Student: A histidine sits in a loop of our target, Gem-associated protein 7, amid the strands and helix that form the site for an antibody Fv.

Target: MKSESNDDQLSSKQDARAKLRESFLKAVNSLHGESCSIFTYEQSKLTGTFSSWKPDGSEVLIHDMKTPANIVMTSALLRTPDILAIQFDNPVVLKI

Starting Fv: VH: QVQLQESGPGLVKPSQTLSLTCSFSGFSSSTNSPGIGWIRQPSGKGLEWLAYIPSRGKTYYNPSLKSRLTISKDTSKNQVSLKITSVTAADTAVYFCARSIFMAFDYWGQGTLVTVSS VL: DIQMTQSTSSLSASVGDRVTITCRASQRISGYLAWYQQKPGKAVKLLIYYANNLQSGVPSRFSGSGSGTDYTLTISSLQQEDFATYFCQQGFSHPYTFGQGTKLEIK

Here is the predicted structure of the unmutated complex.
Amino acid sequence: MKSESNDDQLSSKQDARAKLRESFLKAVNSLHGESCSIFTYEQSKLTGTFSSWKPDGSEVLIHDMKTPANIVMTSALLRTPDILAIQFDNPVVLKI
Amino acid sequence: QVQLQESGPGLVKPSQTLSLTCSFSGFSSSTNSPGIGWIRQPSGKGLEWLAYIPSRGKTYYNPSLKSRLTISKDTSKNQVSLKITSVTAADTAVYFCARSIFMAFDYWGQGTLVTVSS
Amino acid sequence: DIQMTQSTSSLSASVGDRVTITCRASQRISGYLAWYQQKPGKAVKLLIYYANNLQSGVPSRFSGSGSGTDYTLTISSLQQEDFATYFCQQGFSHPYTFGQGTKLEIK
Repeated sequence: MKSESNDDQLSSKQDARAKLRESFLKAVNSLHGESCSIFTYEQSKLTGTFSSWKPDGSEVLIHDMKTPANIVMTSALLRTPDILAIQFDNPVVLKI
Repeated sequence: QVQLQESGPGLVKPSQTLSLTCSFSGFSSSTNSPGIGWIRQPSGKGLEWLAYIPSRGKTYYNPSLKSRLTISKDTSKNQVSLKITSVTAADTAVYFCARSIFMAFDYWGQGTLVTVSS
Repeated sequence: DIQMTQSTSSLSASVGDRVTITCRASQRISGYLAWYQQKPGKAVKLLIYYANNLQSGVPSRFSGSGSGTDYTLTISSLQQEDFATYFCQQGFSHPYTFGQGTKLEIK
């Protein structure tokens, strides 16, 4: 039996997951301008202003990022897999 | 369905303060939205970003206009305002407000012309 | 400030042509690049964000490419409604800056 029905369902599920990811990332991107701390898996604490999470989820852009060495980077890209957590200084509300 | 509309004075005399309002609809308190920016375009010229105000968090200003800019919001009215003090003829332009997402501007108003003339 | 340069201010082309518009940043912007279309009397329209992501409702004949400092907008088969001015914009660093624009005219 050909699996055409199953292939259509898989493609439809892949499309649905992509739309949900995009919607979530759009909601998170409403946090643009919020002060945050970024904790890395190498146990560094970085601070800065949240700017954007890339639409494919692969990177986070932080503005005015301060390293433990007190170096300030006006724009810094962090790979999502290197991030353990992002803690926002003020309570945040996301509506999806 | 996202819509933005600018309103402004049309004509402003030099040294006065230019006040602009962006009224928007199609995204409300129940919808996450990154924020609103202002961009201007002098006649026959390119676009210049002026300021950005997120739904929450840090506002940003173009340093070329330094302290002449003030951006503010009234969430109860779905409005964002921009003030430019001490205007000169160089501030003559079409002024746009636009919604920002992913570091781009996905919806723009039609623009409002402001002429600075004595 | 990051300067965005569109070296060509005006292009002439015919319907059906493949058109490429270029944009160069004065430093690396890591793909935080958008393309806009502007027509007289109409709202500015976002075409491309993050260098190569097509905005919803934009025809698939539009595409973006590039990395680092060099970016392109391509219209694969020009249509009558595509005659407009096109701007690039970087969103990597404040202040956000735009290219000077490229006007696409009917040959």

How should I read the changes?

Tutor: Every structure is a model of the complex, and every outcome a prediction from it, with nothing measured. Numbering is sequential along each chain. Antibody residues are marked heavy or light; the rest, like that histidine, His32, are the target's. Each step starts from the working design, the best so far.

Student: Would heavy R56S + light F92L improve our hit?

Tutor: No, a large predicted setback, with no reliable pose. Heavy Arg56 had paired with Glu34 and hydrogen-bonded to Pro91's backbone, while light Phe92 had covered Leu61, Ser75 and Leu77. Either change could be responsible.

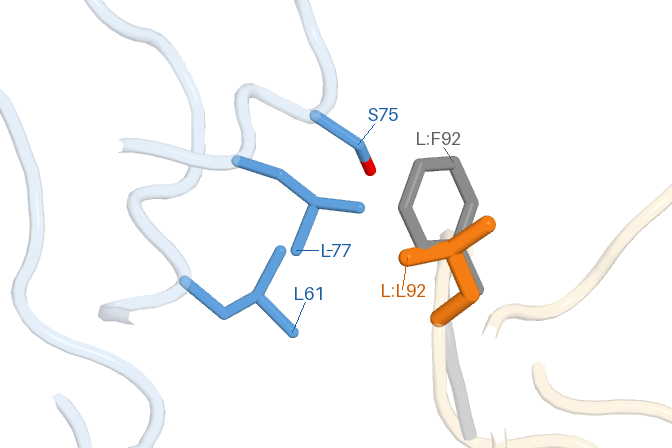
Light F92L near Leu61, Ser75 and Leu77, with the old side chain gray, the new orange and the target blue. Only one of the repeated predictions is pictured each time, with dashes for its possible hydrogen bonds; the text goes by what most predictions agree on, which may be fewer bonds.

Student: Should heavy N32M + light F92L keep, gain or lose binding?

Tutor: Likely keep it, so the working design stays. Heavy Met32 adds Val93 to its Leu94 contact, and light Leu92 still meets both target leucines. That points to heavy R56S as the earlier problem, unless methionine compensates here.

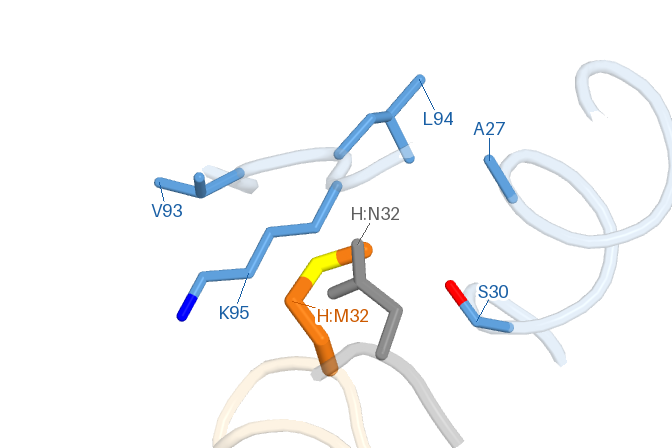
Heavy N32M near Val93 and Leu94, with the old binder laid onto the new pose.

Student: Rate heavy R56K + K58Y: helps, hurts or neutral?

Tutor: Hurts, in the prediction, and the pose is uncertain. Tyrosine cannot reproduce heavy Lys58's salt bridge to Asp64, and lysine at heavy 56 keeps the charge but lacks arginine's broad hydrogen-bonding group.

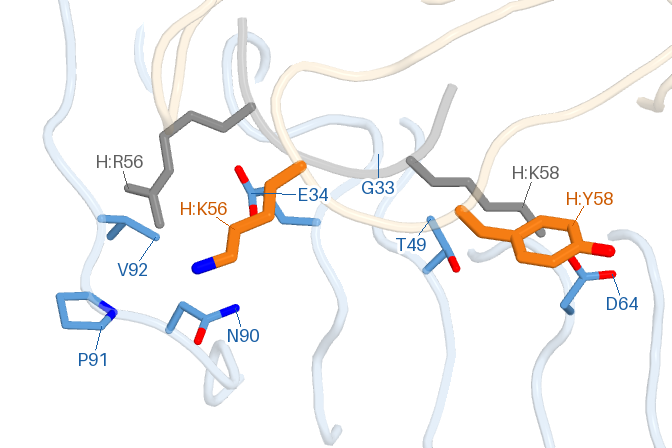
Heavy R56K + K58Y near Gly33, Glu34 and Asp64.

Student: Would heavy P54A + light Y96I be an improvement?

Tutor: No, a lateral move in the model, and not adopted. Heavy Ala54 rests against Gly33, and light 96 loses a marginal His32 contact. Salt bridges to Glu34 and Asp64 disappear, perhaps offset by new hydrogen bonds along target residues 33 to 35.

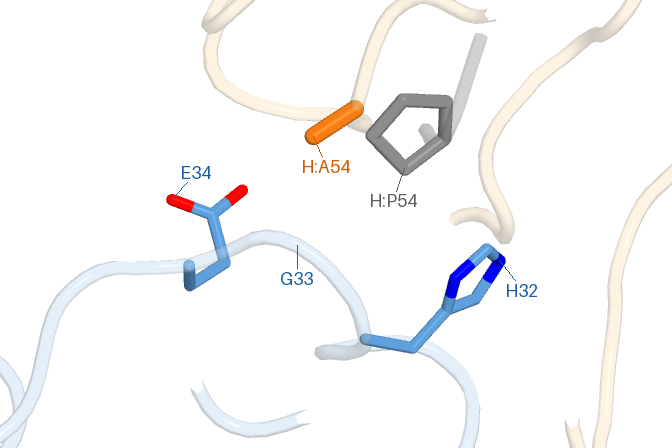
Heavy P54A beside His32, Gly33 and Glu34.

Student: What is expected of binding with heavy Y60R + S100N?

Tutor: A likely gain, and both carry forward. Where tyrosine only grazed the target, heavy Arg60 forms a salt bridge with Asp64. Heavy Asn100 edges toward His32, and heavy Met103 picks up Leu61. The charge pair is a plausible cause, though not isolated.

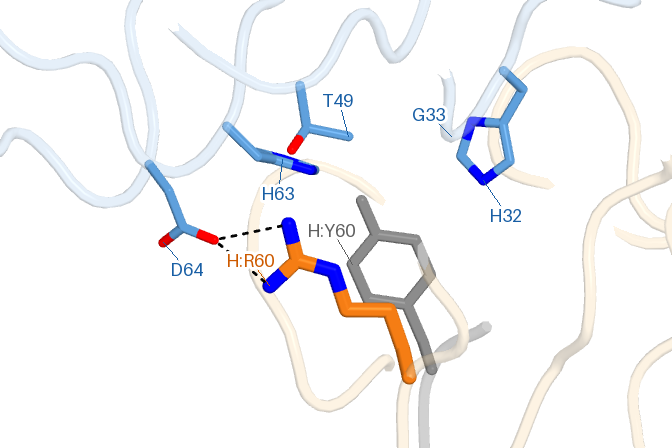
Heavy Y60R near Thr49, His63 and Asp64.

Student: Does heavy R56M + G57R help, hurt or do neither?

Tutor: It is predicted to hurt. Heavy Met56 touches Asn90 but gives up Glu34 and Pro91, and heavy Lys58 loses Gly33 and Asp64. Heavy Arg57 finds no steady partner, so a charge next door seems no substitute.

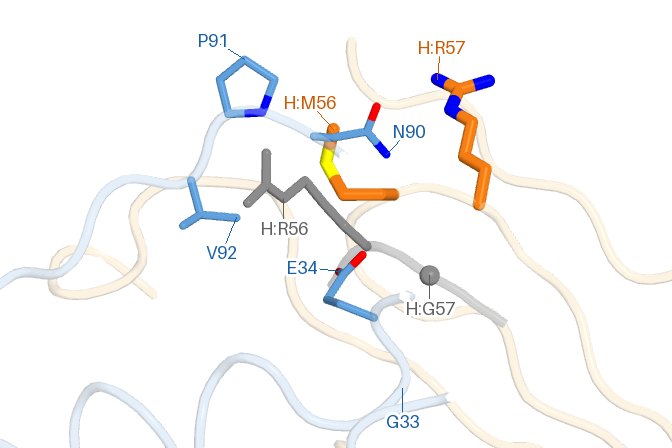
Heavy R56M + G57R near Glu34, Asn90 and Pro91.

Student: Would switching to heavy S33D + light H94R improve things?

Tutor: No, a computed setback. Heavy 33 still only brushes Ser30. Light Arg94 keeps the His63 contact and reaches Asp64, but heavy Lys58 loses Asp64 and Gly33. The positive side chains may be competing for one carboxylate.

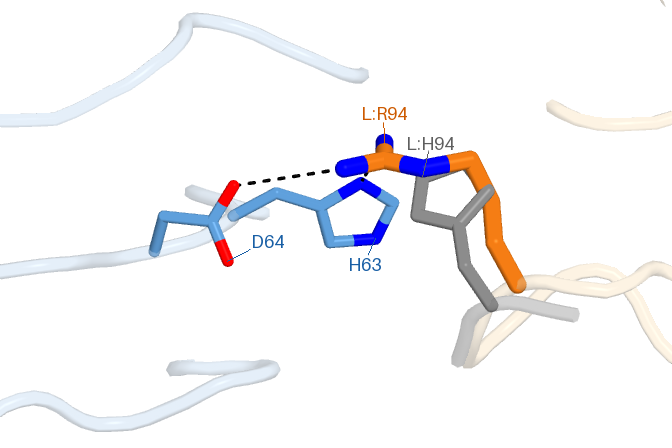
Light H94R beside His63 and Asp64.

Student: Is light Y49P + F92L likely to keep, gain or lose binding?

Tutor: Likely to lose a great deal, and no dependable pose emerges. Light Tyr49 had hardly touched Pro55, but it is a framework residue, where proline may distort the backbone supporting the neighboring loop.

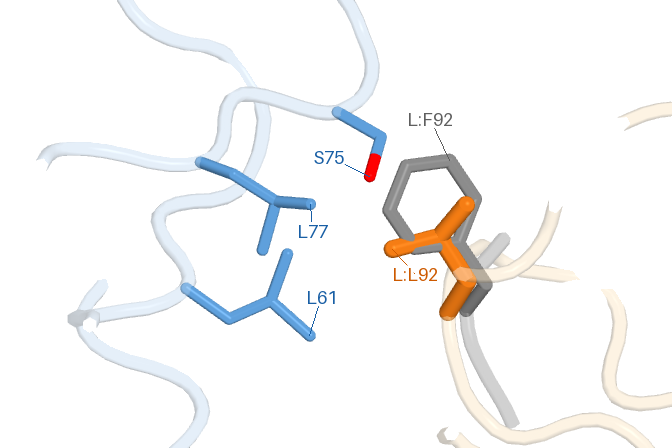
Light F92L against Leu61, Ser75 and Leu77.

Student: How do you rate light Y50F + F92H?

Tutor: It hurts badly in the model, leaving the pose unresolved. Light 50 loses the hydroxyl that bonded to Ser52, and light 92 becomes more polar where it had faced two leucines. Either could matter.

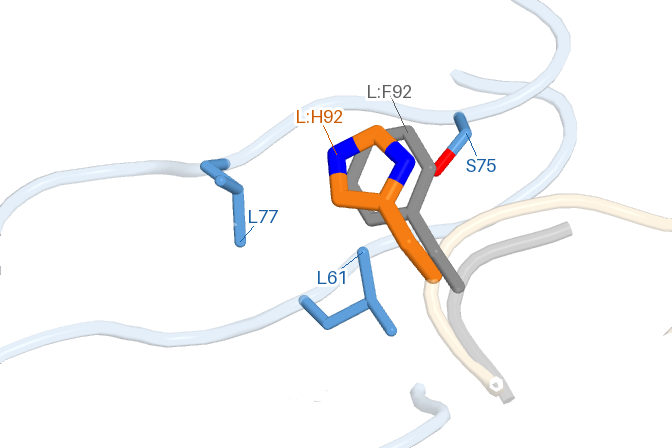
Light F92H near Leu61, Ser75 and Leu77.

Student: Would heavy M103F + light G91K beat the working design?

Tutor: No, a large predicted setback, without a trustworthy pose. Flexible heavy Met103 had fitted against His32, Ser51, Ser52 and Leu61, with light Gly91 also near Leu61. A rigid ring and a long lysine may overcrowd that space.

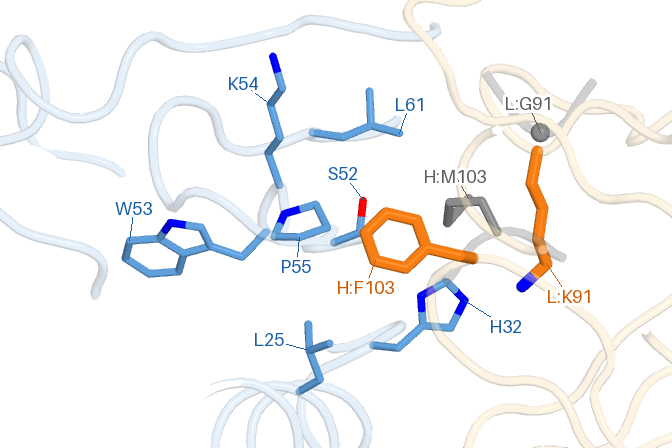
Heavy M103F + light G91K near His32, Ser52 and Leu61.

Student: How should binding fare with heavy F102P + light Y50D?

Tutor: It is likely to fall. Heavy Pro102 keeps Asn29 but trades Lys26 for His32. Light Asp50 loses tyrosine's Ser52 bond and its packing against Lys54 and Pro55. New hydrogen bonds elsewhere apparently cannot replace two aromatic surfaces.

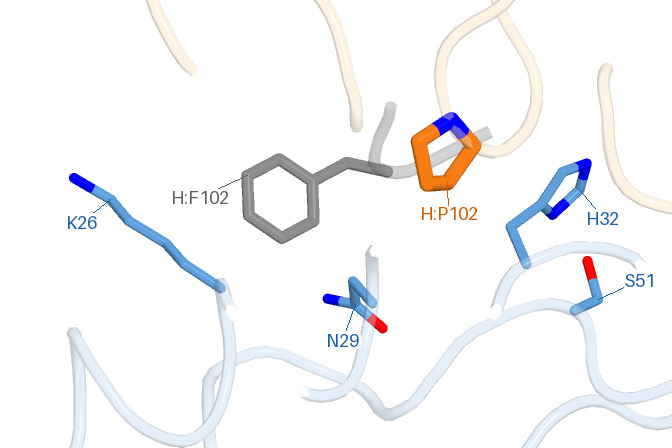
Heavy F102P near Lys26, Asn29 and His32.

Student: Heavy R56A + light H94K: helps, hurts or neutral?

Tutor: Hurts greatly, by prediction, with no settled pose. Alanine cannot make arginine's bonds to Glu34 and Pro91, and lysine replaces the light-chain ring that lay against His63.

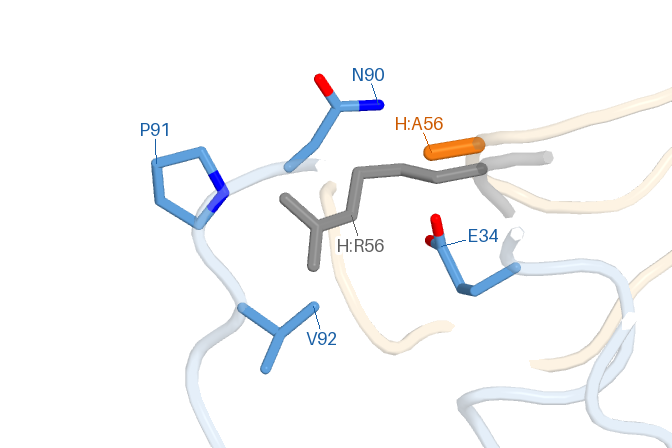
Heavy R56A near Glu34 and Pro91.

Student: Would heavy G35S + light F92I improve our hit?

Tutor: Yes, a predicted improvement, and both are kept. Heavy Ser35 approaches His32, which gains a hydrogen bond from heavy Asn100. Light Ile92 retains Leu77 and the backbone bonds to His63 and Ser75, but packs less widely than phenylalanine. The benefit may arise around His32, though neither change is tested alone.

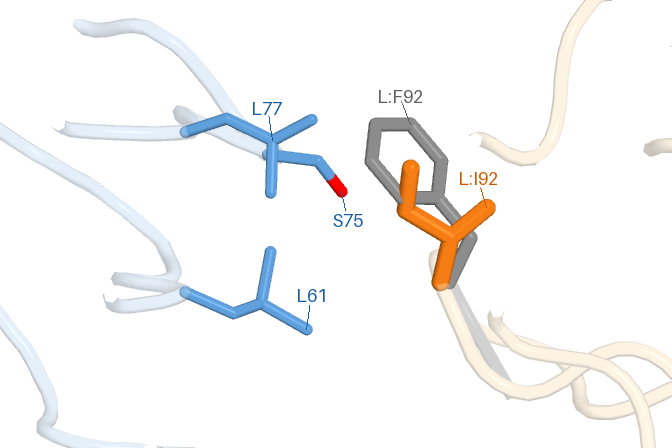
Light F92I near Leu61, Ser75 and Leu77.

Student: Should heavy S29E + R60N keep, gain or lose binding?

Tutor: Likely lose it. Heavy Glu29 gains a salt bridge to Lys26 and a backbone bond to Lys95. However, heavy Asn60 abandons Asp64 and heavy Lys58 releases Gly33, losses that seem to weigh more.

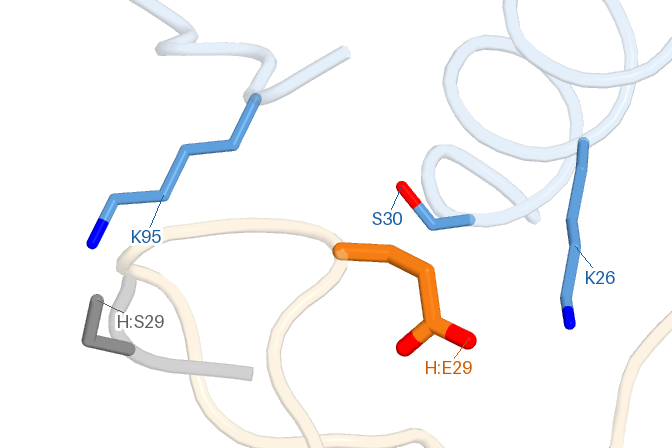
Heavy S29E near Lys26 and Lys95, with the old binder laid onto the new pose.

Student: What is your rating for heavy R60K + light I92L?

Tutor: It is expected to hurt. Heavy Lys60 still pairs with Asp64, but heavy Lys58 no longer does, while light Leu92 adds Leu61. Arginine may share that aspartate better, although the contacts give no clear verdict.

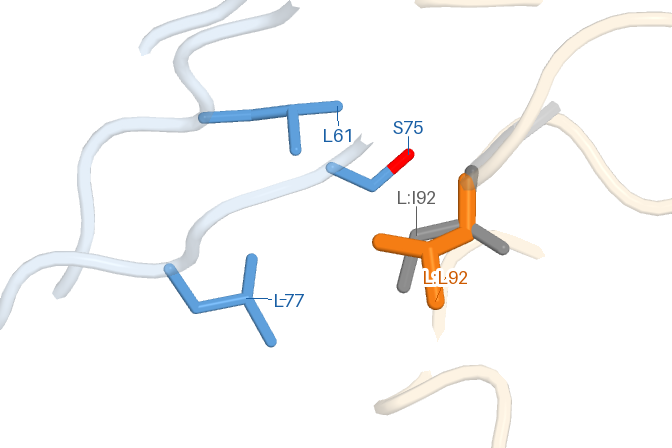
Light I92L near Leu61, Ser75 and Leu77.

Student: Would moving to heavy M103R + light S93H be an improvement?

Tutor: Yes, in the model, and both join the working design. Heavy Arg103 keeps methionine's packing against Ser51, Ser52 and Leu61 but leaves His32, which now bonds to heavy Ser35 and, through a backbone bond, heavy Asn100. Light His93 hydrogen-bonds to Ser75. Some earlier bonds to His32 and Ser75 vanish, so the credit is hard to assign.

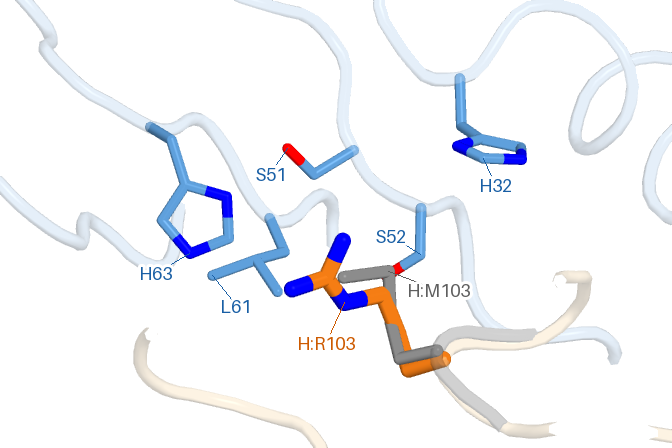
Heavy M103R among His32, Ser51, Ser52 and Leu61.

Student: What should happen to binding with heavy T31L + light G91M?

Tutor: A large loss is likely. Heavy Leu31 packs more closely against Val93, but light Met91 still only skims Leu61. Heavy Arg103 loses Leu61 and heavy Asn100 loses His32, suggesting that bulk at light 91 disturbs the adjacent heavy loop.

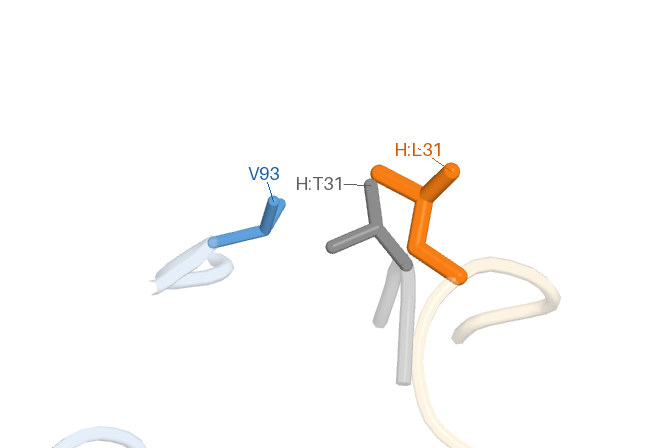
Heavy T31L beside Val93.

Student: Rate light S30M + Y50W: helps, hurts or neutral?

Tutor: Hurts, the prediction says. Light Met30 keeps the backbone bond to Lys54 and adds Leu77, while light Trp50 adds Trp53 to Lys54 and Pro55. These extra contacts do not explain the decline.

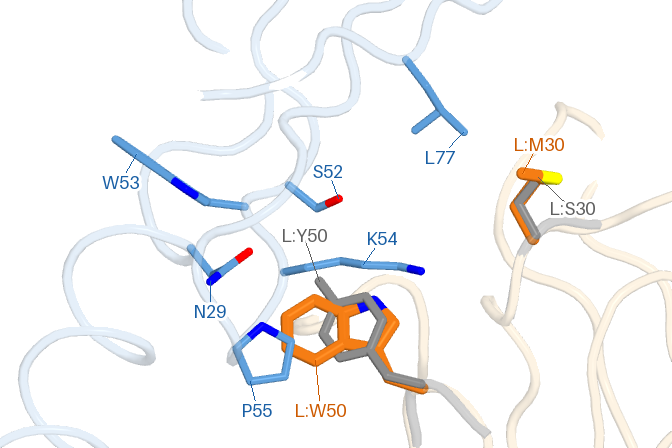
Light S30M + Y50W near Trp53, Lys54, Pro55 and Leu77.

Student: Which design comes out best overall?

Tutor: The one carrying heavy G35S + Y60R + S100N + M103R and light F92I + S93H. It is predicted to be far better than the start, with a confidently modeled interface.

Final Fv: VH: QVQLQESGPGLVKPSQTLSLTCSFSGFSSSTNSPSIGWIRQPSGKGLEWLAYIPSRGKTRYNPSLKSRLTISKDTSKNQVSLKITSVTAADTAVYFCARNIFRAFDYWGQGTLVTVSS VL: DIQMTQSTSSLSASVGDRVTITCRASQRISGYLAWYQQKPGKAVKLLIYYANNLQSGVPSRFSGSGSGTDYTLTISSLQQEDFATYFCQQGIHHPYTFGQGTKLEIK

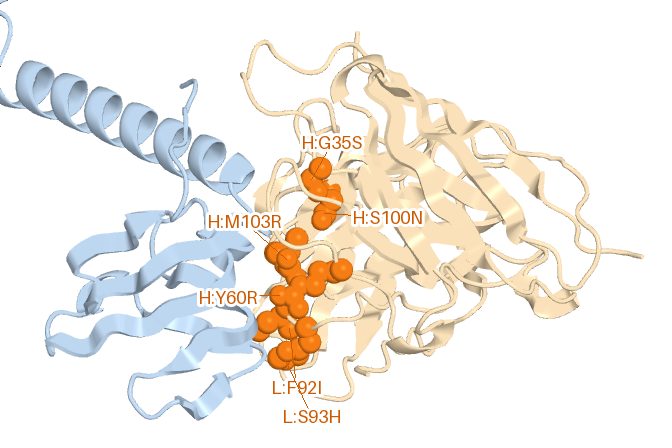
The final complex, with the target pale blue, the binder pale orange and side chains that differ from the start as orange spheres.

Student: So what does this target want from a binder?

Tutor: The predictions favor positive side chains placed precisely at its acids: heavy Arg56 at Glu34, and heavy Lys58 and Arg60 at Asp64. Around His32 they favor small polar partners, heavy Ser35 and Asn100, with long, flexible heavy Arg103 across Ser51, Ser52 and Leu61. Aromatics supply much of the packing: heavy Phe102 at Lys26 and Asn29, and light Tyr32 and Tyr50 around Lys54. Hydrophobic light Ile92 suits Leu61 and Leu77, while light His93 and His94 meet Ser75 and His63.

Since the changes come in pairs, each preference is an inference. With that caution, the predictions argue against replacing heavy Arg56, crowding Asp64 from light 94, enlarging light Gly91, putting proline at light 49 or exchanging light Tyr50, even for a larger ring.